# Designing a minibinder against a Pyrobaculum histidine kinase

The binder covers a largely helical surface of a histidine kinase from Pyrobaculum, where nonpolar side chains lie among charged residues and adjoining loops.

Target sequence, possibly a single domain: MNAGAIASKNVICIKPSASILDAAKLMAQRNIGFLIVSSDCKRDLAGVISERDIIRAIASGIQPSEPVDNIMTRKVVYVYKDTPVWEIARLMRKYNIRHILVMDNGQIFGVISIRDLLKESDVIERLVEYAEERIDEISAHD

Starting binder, 63 residues: PTFSELNEKMLEAFDNTDDDDEFREALEEIKEEFKDDKGMDESILRKFVDIFLDFWDIEENGQ

Modelled complex:
């Protein structure tokens, strides 16, 4: 069970020059909490922006008219299509993130949300198996 | 057959509760149901609960 099998391919992008208000409107219109900041929605990955990034920006006094470029996350955590689900789970936990980007051959492939991860019983079964395997490996090493 | 059913119930609780204690209680009730009525192993059920609790925390507190 890999990233390619569970990722949503309905990728929604916004340009770096678009306003924070535009990002908020797009999130509301599409009922999503995560946008890729990209000029071409294909190869140009400038960053990512979440609904919580917008909330933090507004709460700190940043104007909704300012460009998303000013508040986006530039160091994007991403995985590849063949990344196994336990690594995706590990990265989400490590970085405390609700969405993870999937890349393929230098192109934006899709996005995985927590719900995308949890909705497949095969995914949960694989996470249970992985947790058991790591415990066994630690014990055997000792 | 029962892992898909278990997952569906726990995901329904994930989507429909707003309170940490309420979600934890819902997961424990689902676990007891599948242990008692479906005969599932409690150690596996506990791991399902722990996975859902971990991701609940990220969903509530993450970016």
């Amino acid at each position: 069970m890999n990233a390619g099998a569970i990722a949503s391919k309905n990728v929604i992008c916004i340009k770096p020059s678009a306003s924070i208000l535009d990002a908020a409107k797009l999130m509301a219109q599409r009922n999503i909490g995560f946008l890729i900041v990209s000029s071409d929605c294909k190869r140009d990955l400038a960053g990512v922006i979440s609904e919580r990034d917008i909330i933090r920006a507004i709460a700190s006094g940043i104007q909704p008219s300012e460009p998303v470029d000013n508040i986006m996350t530039r160091k994007v955590v991403y995985v590849y299509k063949d990344t196994p689900v336990w690594e995706i789970a590990r990265l989400m936990r490590k970085y405390n993130i609700r969405h993870i980007l999937v890349m393929d051959n230098g192109q934006i492939f899709g996005v995985i949300s927590i719900r995308d991860l949890l909705k497949e019983s095969d995914v949960i079964e694989r996470l249970v198996e992985y947790a058991e395997e790591r415990i066994d490996e630690i014990s055997a090493h000792d | 057959p029962t892992f898909s059913e278990l997952n569906e119930k726990m995901l329904e609780a994930f989507d429909n509760t707003d309170d940490d204690d309420e979600f934890r209680e819902a997961l424990e009730e689902i676990k007891e149901e599948f242990k008692d009525d479906k005969g599932m192993d409690e150690s596996i059920l506990r791991k399902f609960v722990d996975i859902f609790l971990d991701f609940w925390d990220i969903e509530e507190n993450g970016q």

All structures and binding effects here are computed, and only experiments could confirm them. Each candidate carries substitutions in the binder and is compared with the working design, the best one so far.

## The binder's tail and neighboring helices

The binder's Asn7, in helix 1, hydrogen-bonds to the backbone of target Leu118 and touches Ser121. Its Phe55, in helix 3, rests against target Ala89, Met92, Ile114, Leu117 and Leu118, while its terminal Gln63 makes a backbone hydrogen bond with target Asn96. Is N7V+F55V+Q63W predicted to leave binding intact?

Result: No, predicted binding suffers badly, and no reliable pose emerges. Valine lacks both asparagine's amide and phenylalanine's reach, but the blame cannot be divided among the substitutions.

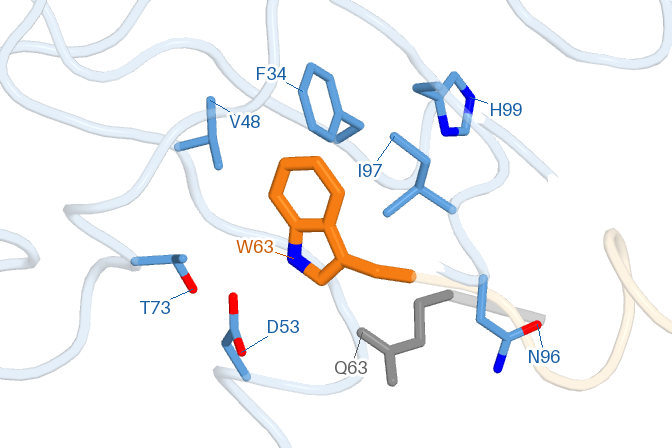
Q63W near target Asp53, Asn96 and Ile97, with the old side chain gray, the new one orange and target residues blue. Throughout, dashed lines are the polar contacts of just the one model drawn; the text counts only contacts that most of the models share.

In helix 1, binder Phe3 touches target Glu125, and binder Asp15 forms a salt bridge with target Arg115. Binder Phe55 sits in its nonpolar patch. Do the predictions argue for avoiding F3Y+D15P+F55L?

Result: Yes, modelled binding drops sharply, with no dependable placement of the binder. Proline removes a charge and can disrupt a helix, although the other substitutions may contribute.

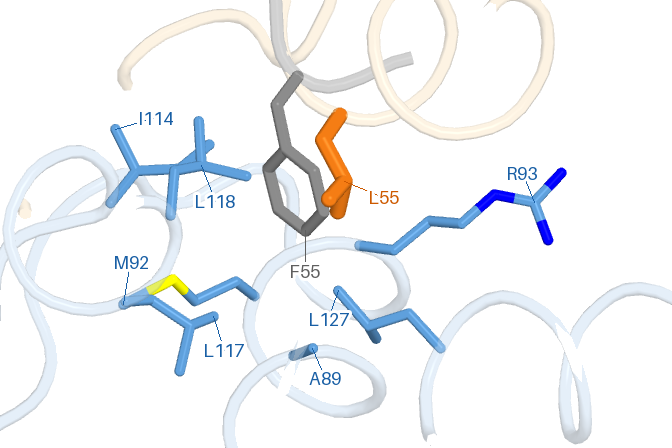
F55L among target Ala89, Met92, Ile114, Leu117 and Leu118.

The binder's Asp50, in helix 3, has no lasting target contact, and its Gln63 bonds to target Asn96 through the backbone. Would you classify D50N+Q63N as enhancing, reducing or neutral for predicted affinity?

Result: Affinity-enhancing, by prediction, so this candidate becomes the working design. Binder Asn63 keeps the backbone bond and adds hydrogen bonds to target Ser50, Asp53 and Arg56, while binder Asn50 stays uninvolved. The shorter amide probably fits this polar site, though neither substitution is tested alone.

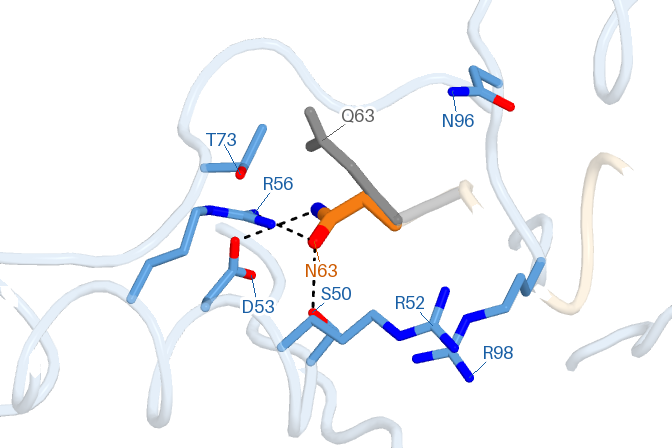
Q63N beside target Ser50, Asp53, Arg56 and Asn96.

Binder Asp15 pairs with target Arg115, and binder Asn63 now bonds to target Ser50, Asp53, Arg56 and Asn96. Is the target expected to be bound less tightly after D15E+N63L?

Result: Yes, less tightly in the model. Binder Glu15 only grazes Arg115. Binder Leu63 makes backbone bonds to target Asn96 and Arg98 but loses the other polar partners. Either the missing salt bridge or the missing amide could account for the decline.

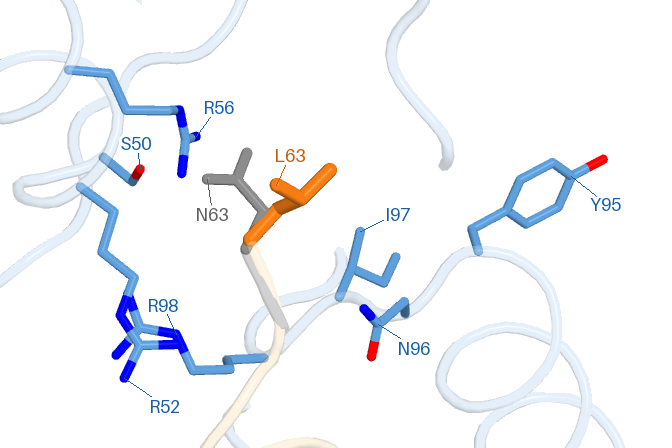
N63L near target Ser50, Arg56, Asn96 and Arg98.

Binder Glu59, late in helix 3, makes a backbone hydrogen bond to target Arg52. Does E59M strengthen the binder's predicted hold?

Result: No, computed binding weakens. Methionine keeps that bond, adds a backbone bond to target Arg98, and packs against Arg98 and Ile114. These added contacts do not explain the loss.

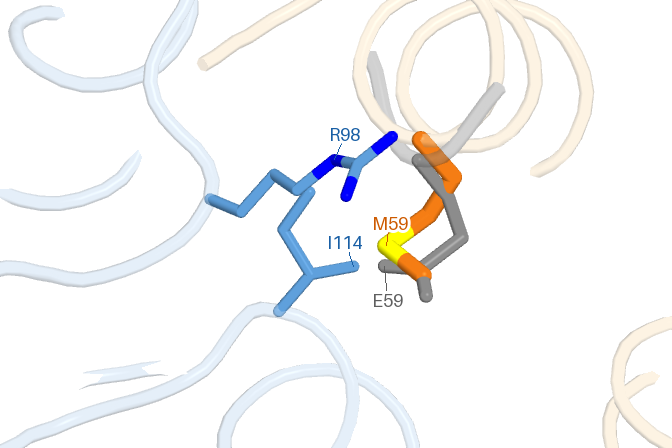
E59M beside target Arg98 and Ile114.

Next door, binder Glu60 also bonds to target Arg52 through its backbone. Does E60D leave modelled binding intact?

Result: No, it severely impairs predicted binding, and the pose becomes uncertain. The charge is unchanged, so aspartate's shorter reach or lower helix propensity may be responsible.

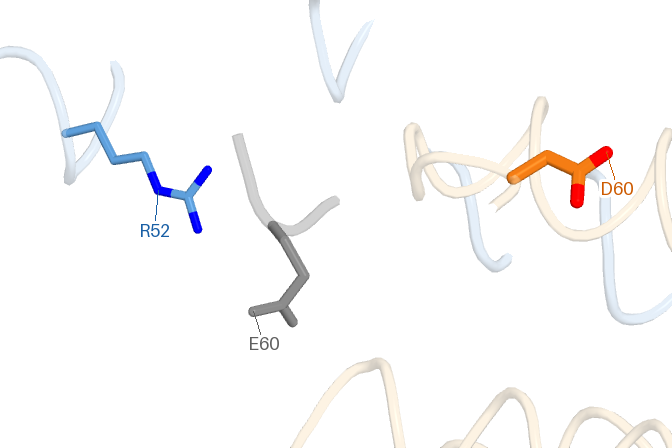
E60D near target Arg52, with the variant laid onto the earlier design's pose.

## The face around target Leu118 and Ile124

Binder Asn7 hydrogen-bonds to the backbone of target Leu118 and lies against Ser121. Should N7S be avoided, going by the predictions?

Result: Yes, expected binding drops. Serine still touches Ser121, but the hydrogen bond disappears, probably because the side chain is too short. Binder Ile51 also loses contact with target Ile124.

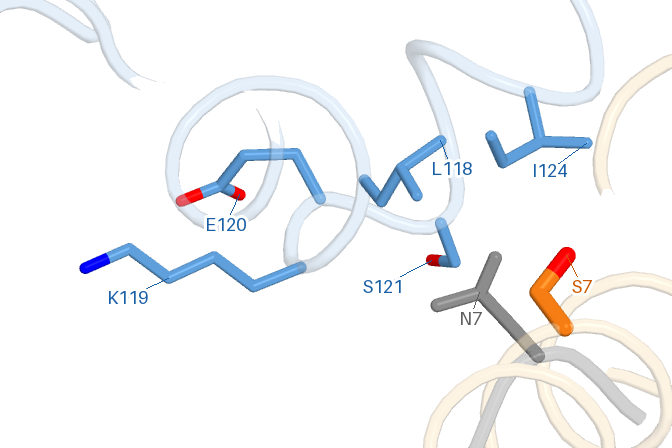
N7S near target Leu118, Ser121 and Ile124.

Binder Phe48, in helix 3, leans on target Ile124 and Val128. Does F48M raise, lower or preserve predicted affinity?

Result: It raises computed affinity and joins the working design. Methionine retains only the Ile124 contact. Binder Phe3 now reaches target Ile124 as binder Ile51 and Phe52 leave it, and binder Lys47 reaches target Ala131. A flexible nonpolar side chain may let the helices settle more comfortably.

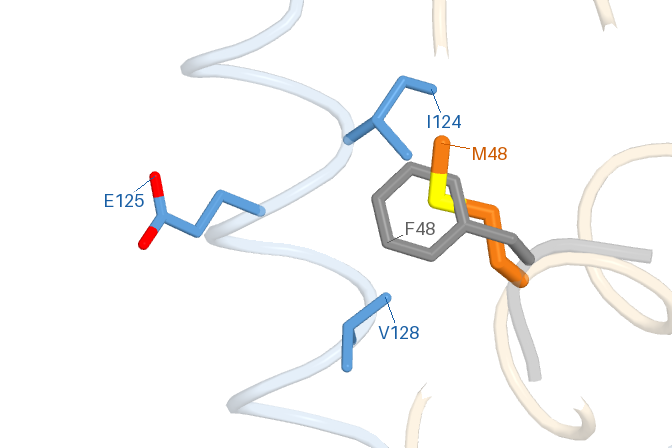
F48M beside target Ile124, Glu125 and Val128.

Binder Phe55 now contacts target Ala89, Ile114, Leu117 and Leu118. A helical turn away, binder Ile58 nestles among target Met92, Arg93, Ile97, Arg98 and Ile114. Will predicted binding be less tight after F55Q+I58T?

Result: Yes, far less tight in the prediction, which finds no convincing pose. Both substitutions put polar groups against a largely nonpolar surface, where burying them is probably costly.

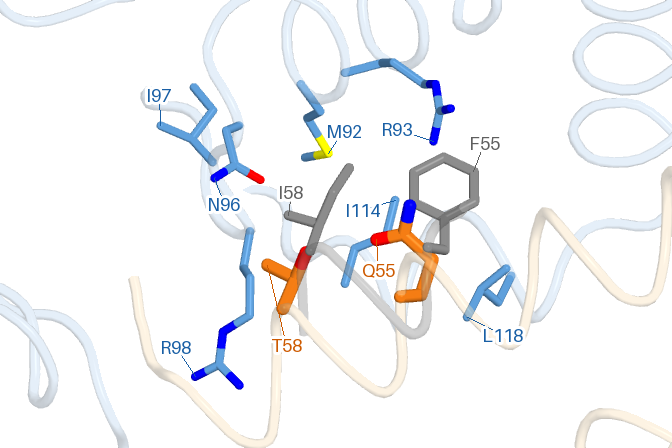
F55Q+I58T near target Met92, Ile97, Ile114 and Leu118.

Binder Ile44, in helix 3, just brushes target Val128 and Glu132. Binder Glu59 and the tail's Gly62 make backbone bonds to target Arg52. Is I44Y+E59Y+G62D expected to strengthen binding?

Result: No, predicted binding gets much weaker. The binder's Tyr44 packs against target Val128, its Tyr59 backbone switches to target Arg98, and its Asp62 forms a salt bridge with Arg52. However, the contacts that binder Phe3 and Lys47 gained with F48M vanish. The binder may be shifting, though no single cause is isolated.

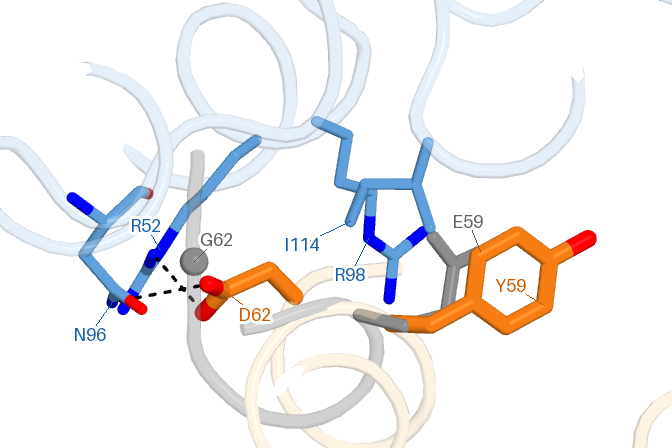
G62D and E59Y near target Arg52, Asn96, Arg98 and Ile114.

Binder Leu11, in helix 1, touches target Arg115, Leu118 and Lys119. Binder Phe52 and Phe55 also meet Leu118, with Phe55 extending to target Ala89, Ile114 and Leu117. Does L11Y+F52M+F55W leave computed binding intact?

Result: No, predicted binding is greatly impaired. Binder Tyr11 loses Arg115, binder Met52 adds target Ile124, and binder Trp55 trades Ala89 and Leu118 for target Leu127. Binder Phe3 and Lys47 also lose contacts. The larger rings may crowd this closely packed region.

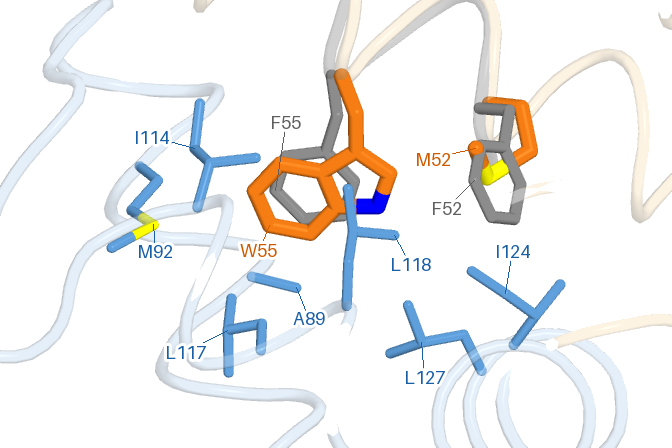
F55W and F52M among target Ile114, Leu117, Leu118, Ile124 and Leu127.

Binder Phe55 spans target Ala89, Ile114, Leu117 and Leu118. Do the predictions advise against F55M?

Result: Not necessarily; it is computed to be about neutral, and the working design keeps Phe55. Methionine holds only Ile114 and Leu118, suggesting that a long nonpolar side chain can serve without an aromatic ring.

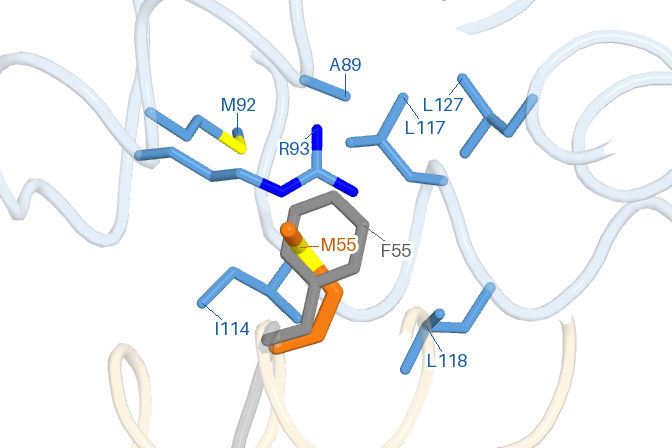
F55M among target Ala89, Ile114, Leu117 and Leu118.

Binder Phe14, in helix 1, lies against target Leu118. Would you class F14D as enhancing, reducing or neutral for modelled affinity?

Result: Strongly affinity-reducing in the model, with no trustworthy pose. Aspartate replaces a nonpolar ring with a charge beside a leucine, and may also unsettle the binder's own core.

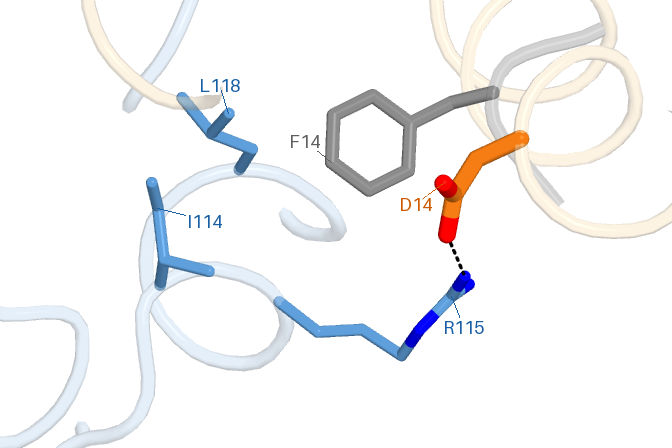
F14D near target Ile114, Arg115 and Leu118.

## The rim near target Ser121 and Arg52

Binder Ser4, in helix 1, skims target Ser121, and binder Arg46, in helix 3, has no persistent partner. Binder Glu59 has its backbone bond to target Arg52. Is the target predicted to be bound less tightly after S4D+R46T+E59Q?

Result: No, about equally tightly in the model, and the candidate is not adopted. Binder Asp4 gains a hydrogen bond to Ser121, Thr46 stays out of contact, and Gln59 keeps the backbone bond. These positions seem tolerant, unless their effects cancel.

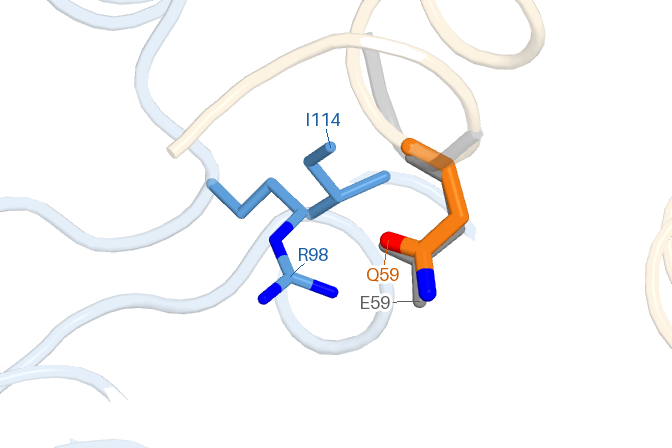
E59Q beside target Arg98 and Ile114.

Binder Asn7 still bonds to the backbone of target Leu118 and touches Ser121. Does N7V alone strengthen the predicted hold?

Result: No, modelled binding weakens. Valine packs against target Ser121 and Ile124, but its side chain cannot hydrogen-bond. As with serine, losing the bond to Leu118 is the likely cost. Binder Asp57 also loses a salt bridge to target Arg93.

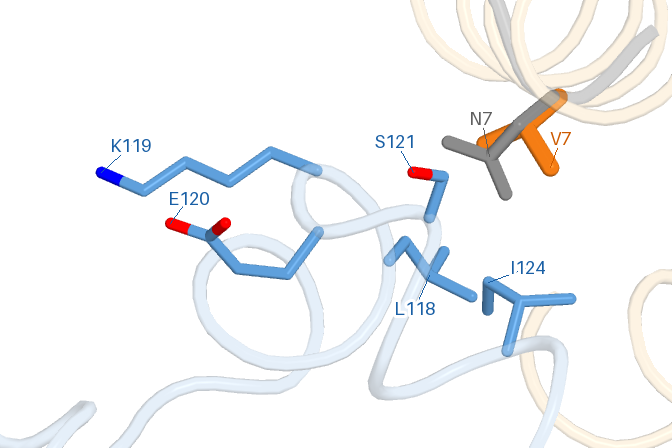
N7V near target Leu118, Ser121 and Ile124.

Binder Glu59 meets target Arg52 through its backbone. Is E59W expected to leave binding intact?

Result: Yes, predicted binding is essentially untouched, and the working design stands. Tryptophan keeps that bond and gains the same target Arg98 and Ile114 contacts as methionine did. Extra packing here seems to offer little by itself.

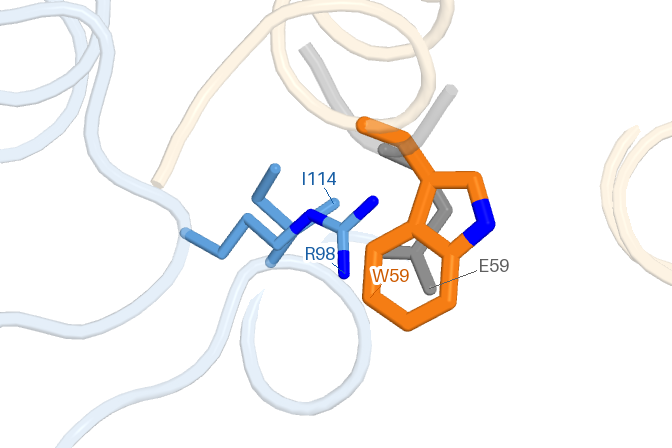
E59W beside target Arg98 and Ile114.

In the tail, binder Gly62 makes a backbone bond to target Arg52. Should G62Y be avoided on the computed evidence?

Result: Yes, predicted binding falls. Tyrosine keeps the bond and packs against target Arg52 and Asn96, but binder Asn63 loses target Ser50, and the binder's Asp57 loses target Arg93. Glycine's small size and flexibility probably help the tail fit, consistent with the candidate carrying G62D.

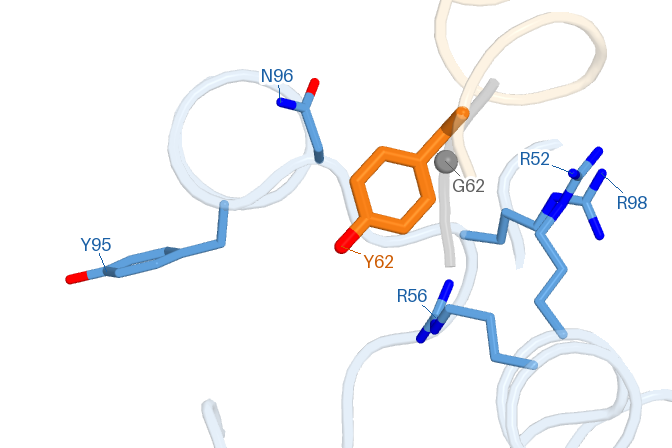
G62Y near target Arg52, Arg56, Asn96 and Arg98.

Binder Asn7 contacts target Leu118 and Ser121. Binder Glu59 bonds to target Arg52, which binder Glu60 now scarcely reaches. Is N7H+E59M+E60Q enhancing, reducing or neutral for predicted affinity?

Result: Affinity-enhancing, as computed, and all three substitutions are kept. Binder His7 preserves the Leu118 backbone bond while packing against target Lys119, Glu120, Ser121 and Ile124. Binder Met59 touches target Ile114 and makes a backbone bond to Arg98, and binder Gln60 takes up the bond to Arg52. Histidine plausibly helps by combining bonding with packing, but credit belongs to the set, especially since E59M alone fared worse in an earlier design.

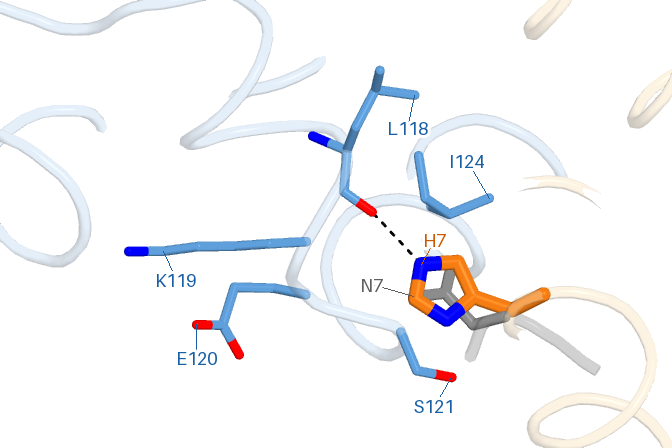
N7H beside target Leu118, Lys119, Glu120, Ser121 and Ile124.

## The whole interface

The best design overall carries N7H+F48M+D50N+E59M+E60Q+Q63N. Its predicted binding is far better than the starting binder's, and its interface is modelled with confidence.

Final sequence: PTFSELHEKMLEAFDNTDDDDEFREALEEIKEEFKDDKGMDESILRKMVNIFLDFWDIMQNGN

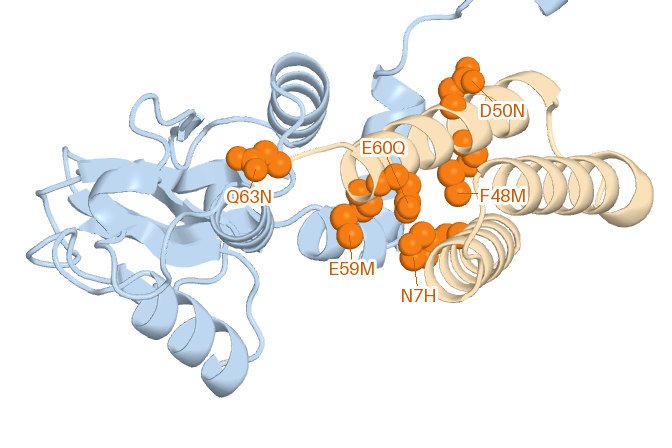
The final complex, with the target pale blue, the binder pale orange and side chains that differ from the start shown as orange spheres.

The predictions favor a nonpolar center. Binder Leu11, Phe14, Phe52 and Phe55 cover target Leu118, binder Ile58 fits by target Met92, Ile97 and Ile114, and binder Phe3, Met48 and Ile51 gather around target Val128. Methionine is preferred to phenylalanine at binder position 48 and tolerated at 55.

Around that center, the predictions favor well-placed polar groups. Binder position 7 appears to need a side chain that can bond to the target's Leu118 backbone, as histidine and asparagine do. Binder Asp15 and Asp54 pair with target Arg115 and Arg93, respectively. In the tail, Gly62 and Asn63 suit the polar site around target Ser50, Arg52, Asp53 and Arg56.

The predictions argue against aspartate at binder positions 14 and 60, serine or valine at 7, and tyrosine at 62. They also discourage making 55 and 58 polar together, or enlarging several central side chains at once. Added contacts alone do not ensure better predicted binding.